A patch of helices and loops rich in carboxylates and amides is a difficult surface to bind, because every polar group taken out of water needs a new partner. Such a patch on the protein transport protein SEC31 was the target for an antibody Fv. Nothing was assayed: the structures and all effects on binding were a model's predictions.

Target sequence: MVDTLSRDMQRVASKAPQNFAPQVKDTQKRLNLLFDHLNNEELVKPDTIAQLSQLANALESKNYGEAHQIQVSIHENKTEECGNWMVGIKRLISMSKATP

Starting Fv: VH: DVQLQESGPSLVKPSQTLSLTCSVTGDLVSSRKWSWIRKFPGNRLEYMGYVSRDGSAKYNPSLKSRISITRDTSKNQYYLDLNSVTTEDTATYYCANGNGSYWGQGTLVTVSA VL: DIVLTQSPATLSVTPGNSVSLSCRASQSIIFFLHWYQQKSHESPRLLIKYTNQLLSGIPSRFSGSGSGTDFTLSINSVETEDFGMYFCQQVLRKPFTFGGGTKLEIK

Backbone model:
Amino acid sequence: MVDTLSRDMQRVASKAPQNFAPQVKDTQKRLNLLFDHLNNEELVKPDTIAQLSQLANALESKNYGEAHQIQVSIHENKTEECGNWMVGIKRLISMSKATP
Amino acid sequence: DVQLQESGPSLVKPSQTLSLTCSVTGDLVSSRKWSWIRKFPGNRLEYMGYVSRDGSAKYNPSLKSRISITRDTSKNQYYLDLNSVTTEDTATYYCANGNGSYWGQGTLVTVSA
Amino acid sequence: DIVLTQSPATLSVTPGNSVSLSCRASQSIIFFLHWYQQKSHESPRLLIKYTNQLLSGIPSRFSGSGSGTDFTLSINSVETEDFGMYFCQQVLRKPFTFGGGTKLEIK
Repeated sequence: MVDTLSRDMQRVASKAPQNFAPQVKDTQKRLNLLFDHLNNEELVKPDTIAQLSQLANALESKNYGEAHQIQVSIHENKTEECGNWMVGIKRLISMSKATP
Repeated sequence: DVQLQESGPSLVKPSQTLSLTCSVTGDLVSSRKWSWIRKFPGNRLEYMGYVSRDGSAKYNPSLKSRISITRDTSKNQYYLDLNSVTTEDTATYYCANGNGSYWGQGTLVTVSA
Repeated sequence: DIVLTQSPATLSVTPGNSVSLSCRASQSIIFFLHWYQQKSHESPRLLIKYTNQLLSGIPSRFSGSGSGTDFTLSINSVETEDFGMYFCQQVLRKPFTFGGGTKLEIK
């Protein structure tokens, strides 16, 4: 999951227009927050991690509809686990969909 | 606000077990991943292993079979046991949280006859 | 295990000059590299996480760059408080190994 999200973030960053650089940088910062939570085993519970893995698989398969549905489900059903990092996931899906 | 403090003996004889305690304040040991890292003379750092929030542990393969990392959630502490030590285990031992943002002050353990 | 190779082992610099410290990984770690500073008789201090994200309170003269296997810590206009050891750590694959360190010392 971490590998897949990170490679997609790098791909998106490499193709983004230069005037999008602040949004790309902020998205990366928010994803790094998720990676910190995972490395510290805090906030994000095991069942949410499993859903994030399914989201990452959907992104890898370019199934942006499924990725969006999983993101919304996590945000609605796991509100207490969703800090600022969820905005990063949401933006990554949008930028990934927009970046062939 | 998270603080970690190592405690234990500063001198251990060869072939004995090195046992250290990390006391955690400002957070729950049961809620996070907690690590042990050591620094040898000559400034080399070695990641030794961790205890997960579910109580399971994972170790650096270089220390396999000699190392045990455990915790006591009622005391809010976690522990390092390193068996069959030699003078090569002389190092400063640190406890740290999972992402390396909080470290204890370190404790020097000398292995000497 | 992922081996991190730091170079140079020792770097002598006059305060006010700029330096770059290298960290190279034996396999790709994408951008999952942290930089630590350790001064004498202190614990390691996390400076930079995920290649280029400075921690709060770290002076802006510190910066990080790189990706894949090649990473750099840069210090612009080195100050006397910057002397000490610098370590990289990869945080992609367990165990989260450290580099051998670079000693930054006054010339």

Binder residues carry the prefix HC (heavy chain) or LC (light chain) and are numbered sequentially along each chain; unprefixed residues belong to the target. Each variant was compared with its parent, the best design up to that point.

The first variant had glycine in place of HC Arg32, arginine in place of HC Lys33 and threonine in place of HC Asn99. The original residues had, respectively, salt-bridged Glu42, contacted Asn39 through Glu41, and rested against Asn40. Predicted affinity decreased sharply. No reliable pose emerged, leaving the responsible swap unidentified.

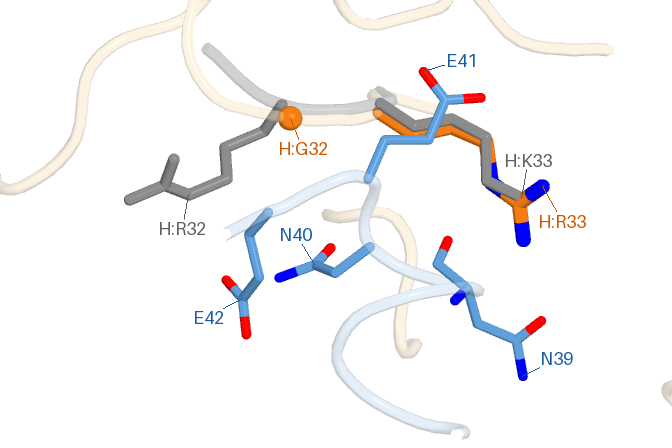
Arginine in place of HC Lys33 and glycine in place of HC Arg32 (old gray, new orange), overlaid on the parent's pose beside target Asn39 to Glu42 (blue). In every panel, a dashed line is a polar contact in that particular model; the text counts only contacts that most of the models share.

Next came proline in place of HC Lys33, leucine in place of LC Ile30 and phenylalanine in place of LC Val91. The lysine had shared a backbone hydrogen bond with Asn40, the isoleucine had met Ser6 and Gln10, and the valine had grazed Asn39. Predicted binding was much weaker, and the docking uncertain. Proline, which lacks a backbone NH, may have disturbed the pairing with Asn40.

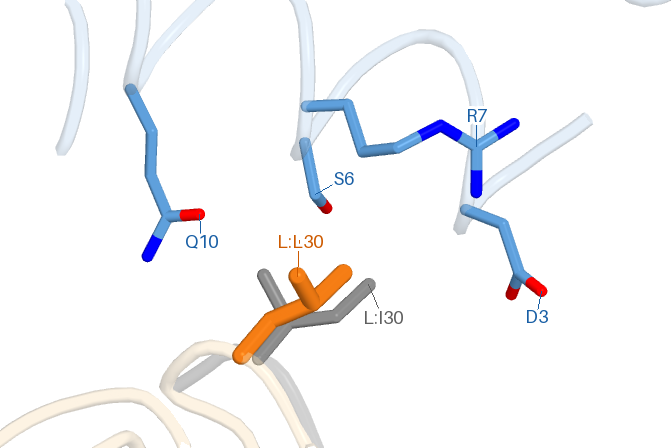
Leucine in place of LC Ile30, near target Ser6, Arg7 and Gln10.

Phenylalanine was put in place of both HC Tyr50 and LC Tyr50, with leucine in place of HC Ser52. The HC tyrosine had brushed Glu41, the serine had hydrogen-bonded to it, and the LC tyrosine had bonded to Asp36 and Asn39. The predicted effect was strongly negative. The Fv could not be placed confidently, but removing three hydroxyls plausibly deprived the target's polar groups of partners.

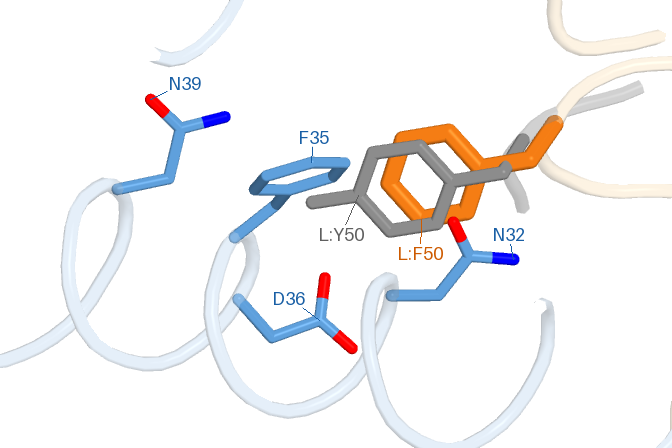
Phenylalanine in place of LC Tyr50, with target Asn32, Phe35, Asp36 and Asn39.

Another variant carried glycine in place of HC Ser31, asparagine in place of HC Gly98 and leucine in place of LC Arg93. The serine had skimmed Glu41 and Glu42, the glycine backbone had bonded to Asn40, and the arginine had paired with Asp3. This was computed to be highly unfavorable. With no dependable structure, crowding near Asn40 and loss of the ion pair were only possible causes.

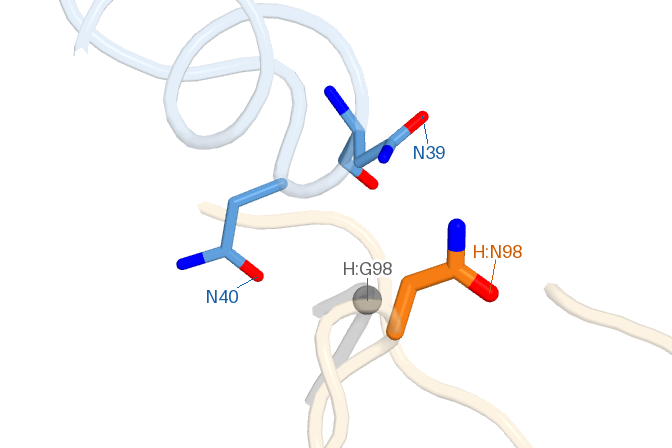
Asparagine in place of HC Gly98, overlaid on the parent's pose near target Asn39 and Asn40.

Histidine in place of HC Tyr50, tyrosine in place of HC Ser52 and tryptophan in place of HC Arg53 were combined with leucine in place of LC Tyr50. All three HC residues had touched Glu41, the arginine also bonding to the Val44 backbone, while the LC tyrosine had covered Asn32, Phe35 and Asp36. Predicted affinity was far lower. No pose was trustworthy; bulky rings may have obstructed the hydrogen bonding around Glu41.

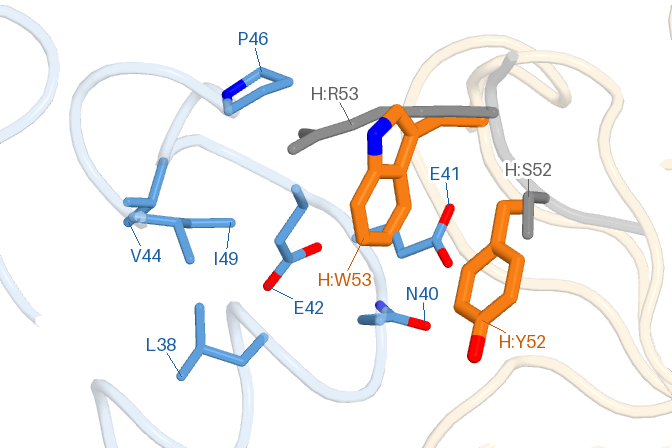
Tryptophan in place of HC Arg53 and tyrosine in place of HC Ser52, overlaid on the parent's pose near target Glu41 and Val44.

In the first HC loop, isoleucine went in place of both HC Ser31 and HC Arg32, and glycine in place of HC Lys33. This stretch had faced Asn39 through Glu42 and supplied the salt bridge to Glu42. Predicted affinity increased, and the variant became the parent. HC Ile32 lay against Glu42, and HC Gly33 kept the backbone bond to Asn40, which needed no side chain. Asn39 lost its bond to LC Tyr50 but gained one to the LC Val91 backbone, plus contact with LC Phe96, perhaps offsetting the losses.

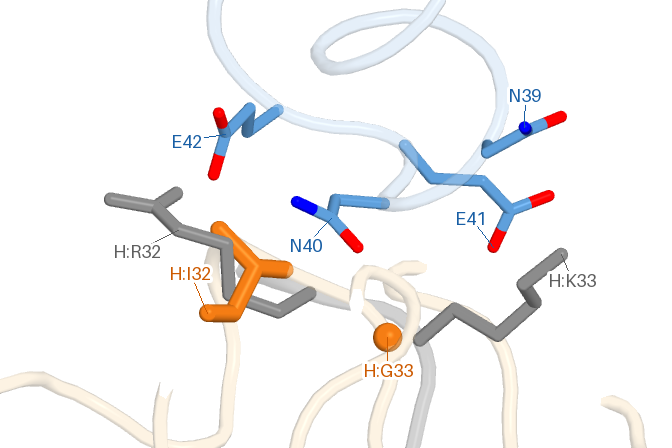
Isoleucine in place of HC Arg32 and glycine in place of HC Lys33, beside target Asn39 to Glu42.

Serine in place of HC Ile31 and lysine in place of HC Gly33, both reversions, accompanied methionine in place of LC Phe32. The isoleucine had scarcely reached Glu41 and Glu42, the glycine had bonded to Asn40, and the phenylalanine had contacted Val2, Ser6 and Phe35. Predicted binding was stronger, and all three swaps were carried forward. The methionine touched only Phe35, and the lysine regained its bond to the Asn39 backbone. New hydrogen bonds from HC Asn97 to Asn40 and from HC Asn99 to the Asp36 backbone suggested a closer polar fit.

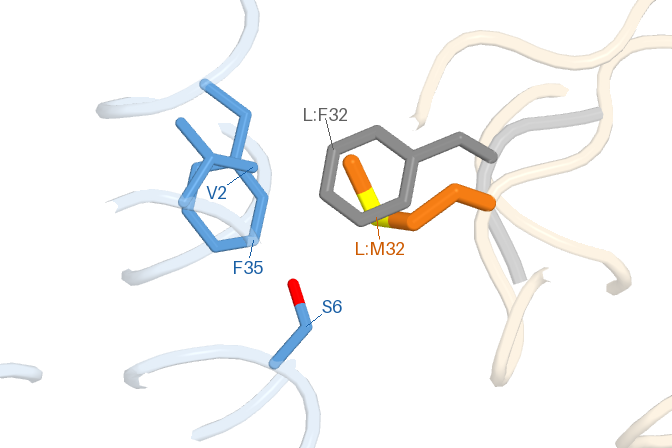
Methionine in place of LC Phe32, with target Val2, Ser6 and Phe35.

Threonine was then introduced in place of both HC Ser31 and HC Ile32, with arginine in place of LC Tyr50. The serine had grazed Glu41, the isoleucine had met Asn40 and Glu42, and the tyrosine had bonded to both the side chain and backbone of Asp36. Predicted affinity decreased greatly. The arginine salt-bridged Asp36, but the pose shifted and Asn40 lost its bonds to HC Lys33, HC Asn97 and HC Gly98, probably costing more than the ion pair returned.

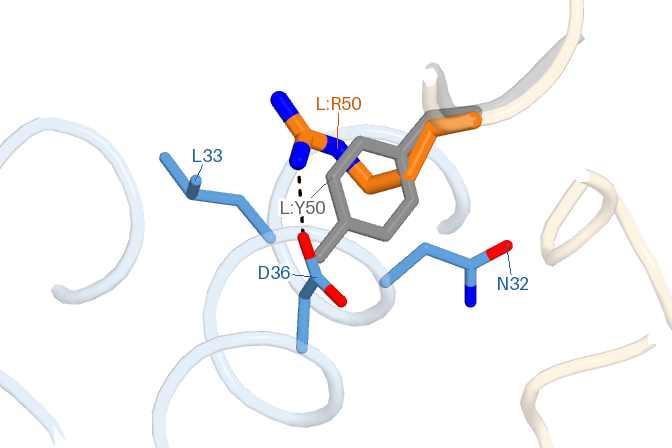
Arginine in place of LC Tyr50 near target Asn32, Leu33 and Asp36, with the parent overlaid on the new pose.

The following variant had proline in place of HC Ser52, alanine in place of HC Gly98 and tryptophan in place of LC Tyr50, residues that had hydrogen-bonded to Glu41, Asn40 and Asp36, respectively. The set was computed to be very unfavorable. No convincing complex formed, possibly because three polar anchors were disturbed together.

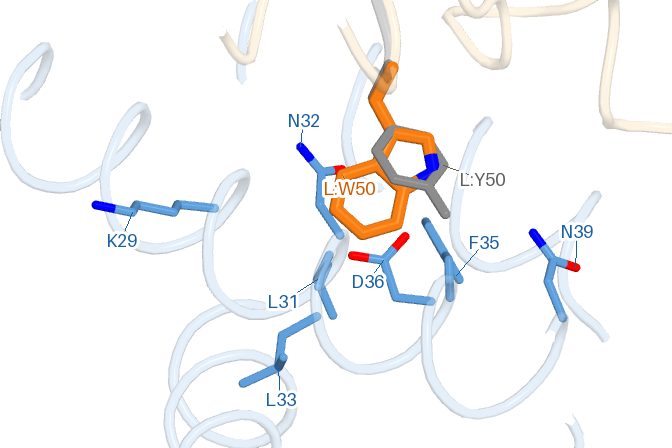
Tryptophan in place of LC Tyr50, overlaid on the parent's pose near target Asn32, Phe35 and Asp36.

Arginine in place of both HC Tyr50 and LC Ile30 came with aspartate in place of LC Leu92. The tyrosine had lightly touched Glu41, the isoleucine had lain along Ser6, Arg7 and Gln10, and the leucine had abutted Asp3. The predicted effect was large and negative. Although the pose was unresolved, repulsion was a reasonable suspect, since the LC swaps would put like charges beside Arg7 and Asp3.

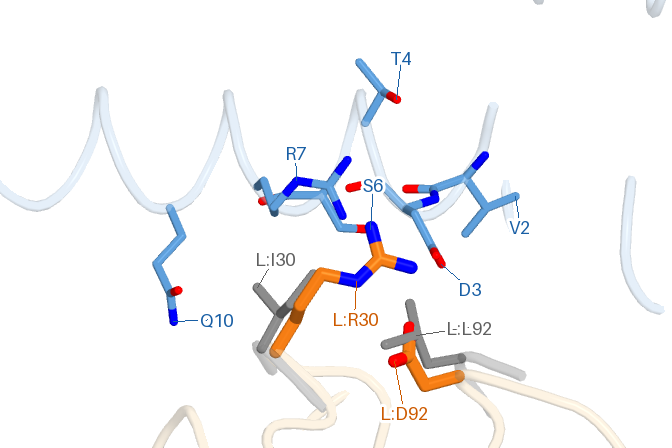
Arginine in place of LC Ile30 and aspartate in place of LC Leu92, overlaid on the parent's pose near target Asp3 and Arg7.

Valine was tried in place of HC Ile32, serine in place of HC Asn99 and methionine in place of LC Arg93. The isoleucine had contacted Asn40 and Glu42; the asparagine, Asn39, Asn40 and the Asp36 backbone; and the arginine had salt-bridged Asp3 while sitting near Arg7. Predicted affinity was lower. Valine kept the same neighbors, but serine held only Asn40 and methionine found no stable partner, so lost polar contacts were the likely cause.

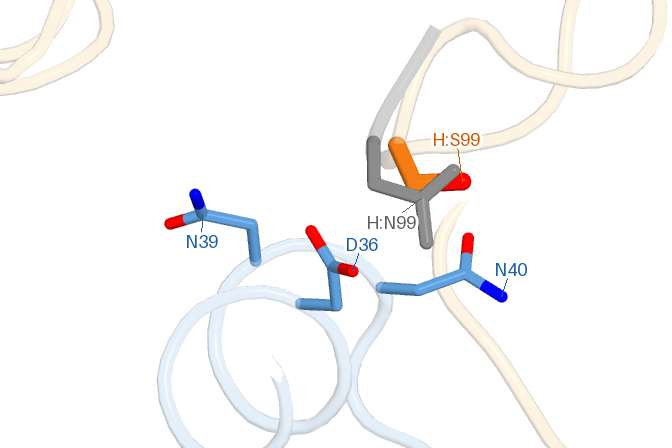
Serine in place of HC Asn99, with target Asp36, Asn39 and Asn40.

Aspartate in place of HC Lys33 was joined by tyrosine in place of both HC Asn99 and LC Arg93. Both HC residues had engaged Asn39 and Asn40, and the arginine had paired with Asp3. Predicted binding was far weaker. HC Tyr99 hydrogen-bonded to Glu42, but the aspartate sat close to Glu41, LC Tyr93 hardly reached Asp3, and neighboring bonds to Asn40 and Glu41 disappeared. A more negative binder probably suited this acidic surface poorly.

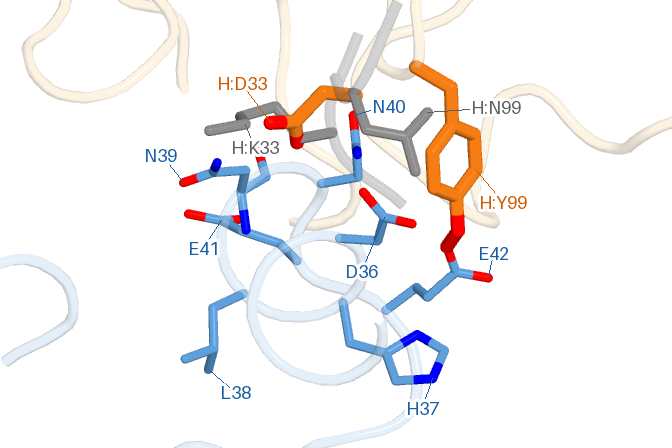
Tyrosine in place of HC Asn99 and aspartate in place of HC Lys33, beside target Asp36 to Glu42.

Tyrosine in place of HC Asn99 was also combined with threonine in place of LC Lys49 and phenylalanine in place of LC Leu92. The asparagine had bonded to the backbone of Asp36, the lysine had salt-bridged its side chain, and the leucine had touched Asp3. Predicted affinity decreased steeply. No clear binding mode remained, though removing two partners of Asp36 may have contributed.

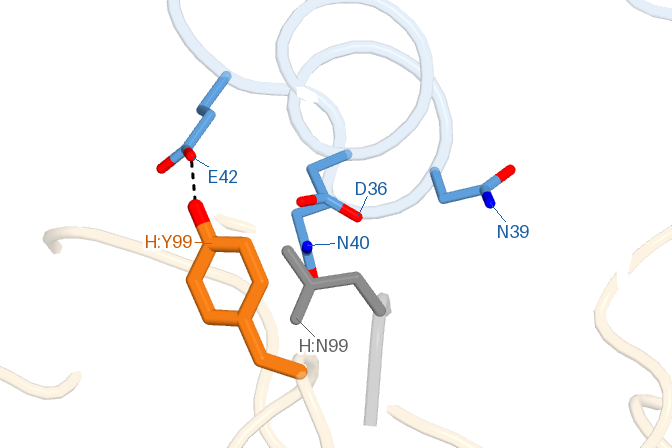
Tyrosine in place of HC Asn99, with target Asp36, Asn39, Asn40 and Glu42.

Arginine went in place of both HC Ile32 and HC Lys33, valine in place of LC Ile29 and tryptophan in place of LC Phe96. The HC pair had spanned Asn39 through Glu42 without a salt bridge, LC Ile29 had made no lasting contact, and the phenylalanine had rested on Asn39. Predicted affinity was higher, making this variant the parent. HC Arg32 salt-bridged Glu42, HC Arg33 and HC Arg53 both salt-bridged Glu41, and the tryptophan stayed against Asn39. LC Tyr50 again bonded to Asn39. The added ion pairs may have outweighed the loss of bonds from HC Asn97 and HC Gly98 to Asn40, although no swap was tested alone.

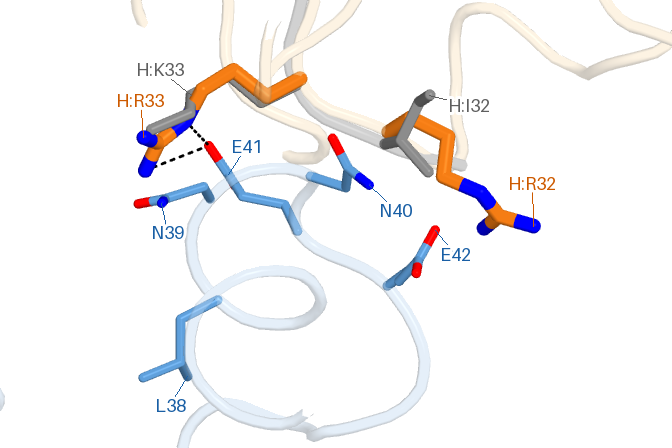
Arginine in place of both HC Ile32 and HC Lys33, beside target Leu38 to Glu42.

A further variant had leucine in place of LC Ile30, threonine in place of LC Tyr50 and valine in place of LC Leu92. The isoleucine had contacted Ser6, Arg7 and Gln10, the tyrosine had bonded to Asp36 and Asn39, and the leucine had met Asp3. The predicted effect was strongly negative. Threonine still touched Asn32 and Asp36 but made no hydrogen bonds to the target, LC Leu30 only skimmed Ser6 and Gln10, and LC Val92 lost Asp3. Shorter or differently branched side chains apparently fitted less closely.

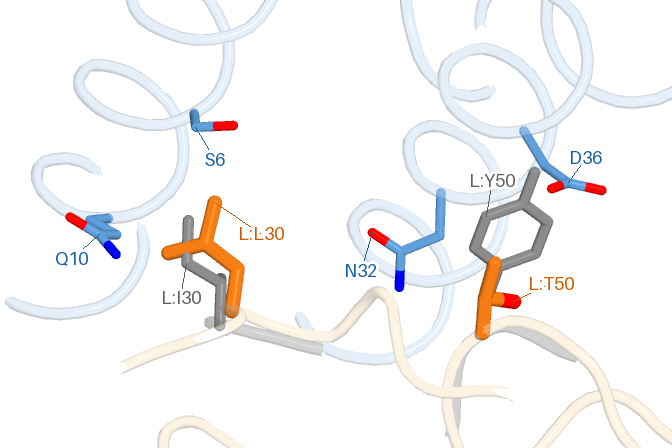
Threonine in place of LC Tyr50 and leucine in place of LC Ile30 near target Ser6, Gln10, Asn32 and Asp36, with the parent overlaid on the new pose.

The best design overall differed from the start by arginine in place of HC Lys33, valine in place of LC Ile29, methionine in place of LC Phe32 and tryptophan in place of LC Phe96. Its predicted binding was much stronger than that of the starting Fv, and its interface was modelled with confidence.

Final Fv: VH: DVQLQESGPSLVKPSQTLSLTCSVTGDLVSSRRWSWIRKFPGNRLEYMGYVSRDGSAKYNPSLKSRISITRDTSKNQYYLDLNSVTTEDTATYYCANGNGSYWGQGTLVTVSA VL: DIVLTQSPATLSVTPGNSVSLSCRASQSVIFMLHWYQQKSHESPRLLIKYTNQLLSGIPSRFSGSGSGTDFTLSINSVETEDFGMYFCQQVLRKPWTFGGGTKLEIK

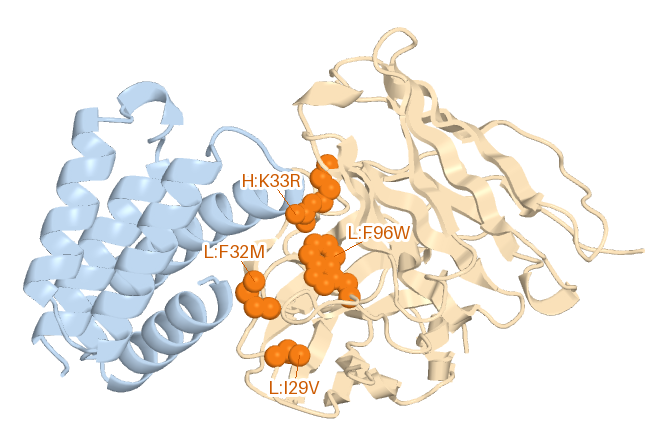
The whole final complex, with the target pale blue, the binder pale orange and side chains that differ from the start as orange spheres.

The predictions favored a binder that met the target's carboxylates with positive charges and hydrogen bond donors: HC Arg32 at Glu42; HC Arg33, HC Ser52 and HC Arg53 at Glu41; LC Lys49, LC Tyr50 and HC Asn99 at Asp36; and LC Arg93 at Asp3. Charge at HC positions 32 and 33 was not indispensable, as one improved variant lacked both, whereas every parent kept the backbone bond between HC position 33 and Asn40. Nonpolar side chains completed the interface, with LC Ile30 along Ser6 and Gln10, LC Phe31 and LC Met32 on Phe35, LC Leu92 against Asp3 and LC Trp96 against Asn39.

The predictions disfavored acidic residues facing Glu41 or Asp3, along with every variant that replaced LC Tyr50, LC Ile30, LC Leu92, LC Arg93, HC Tyr50, HC Ser52, HC Gly98 or HC Asn99. Because swaps always came in groups, these patterns pointed to residues worth preserving without establishing what each contributed.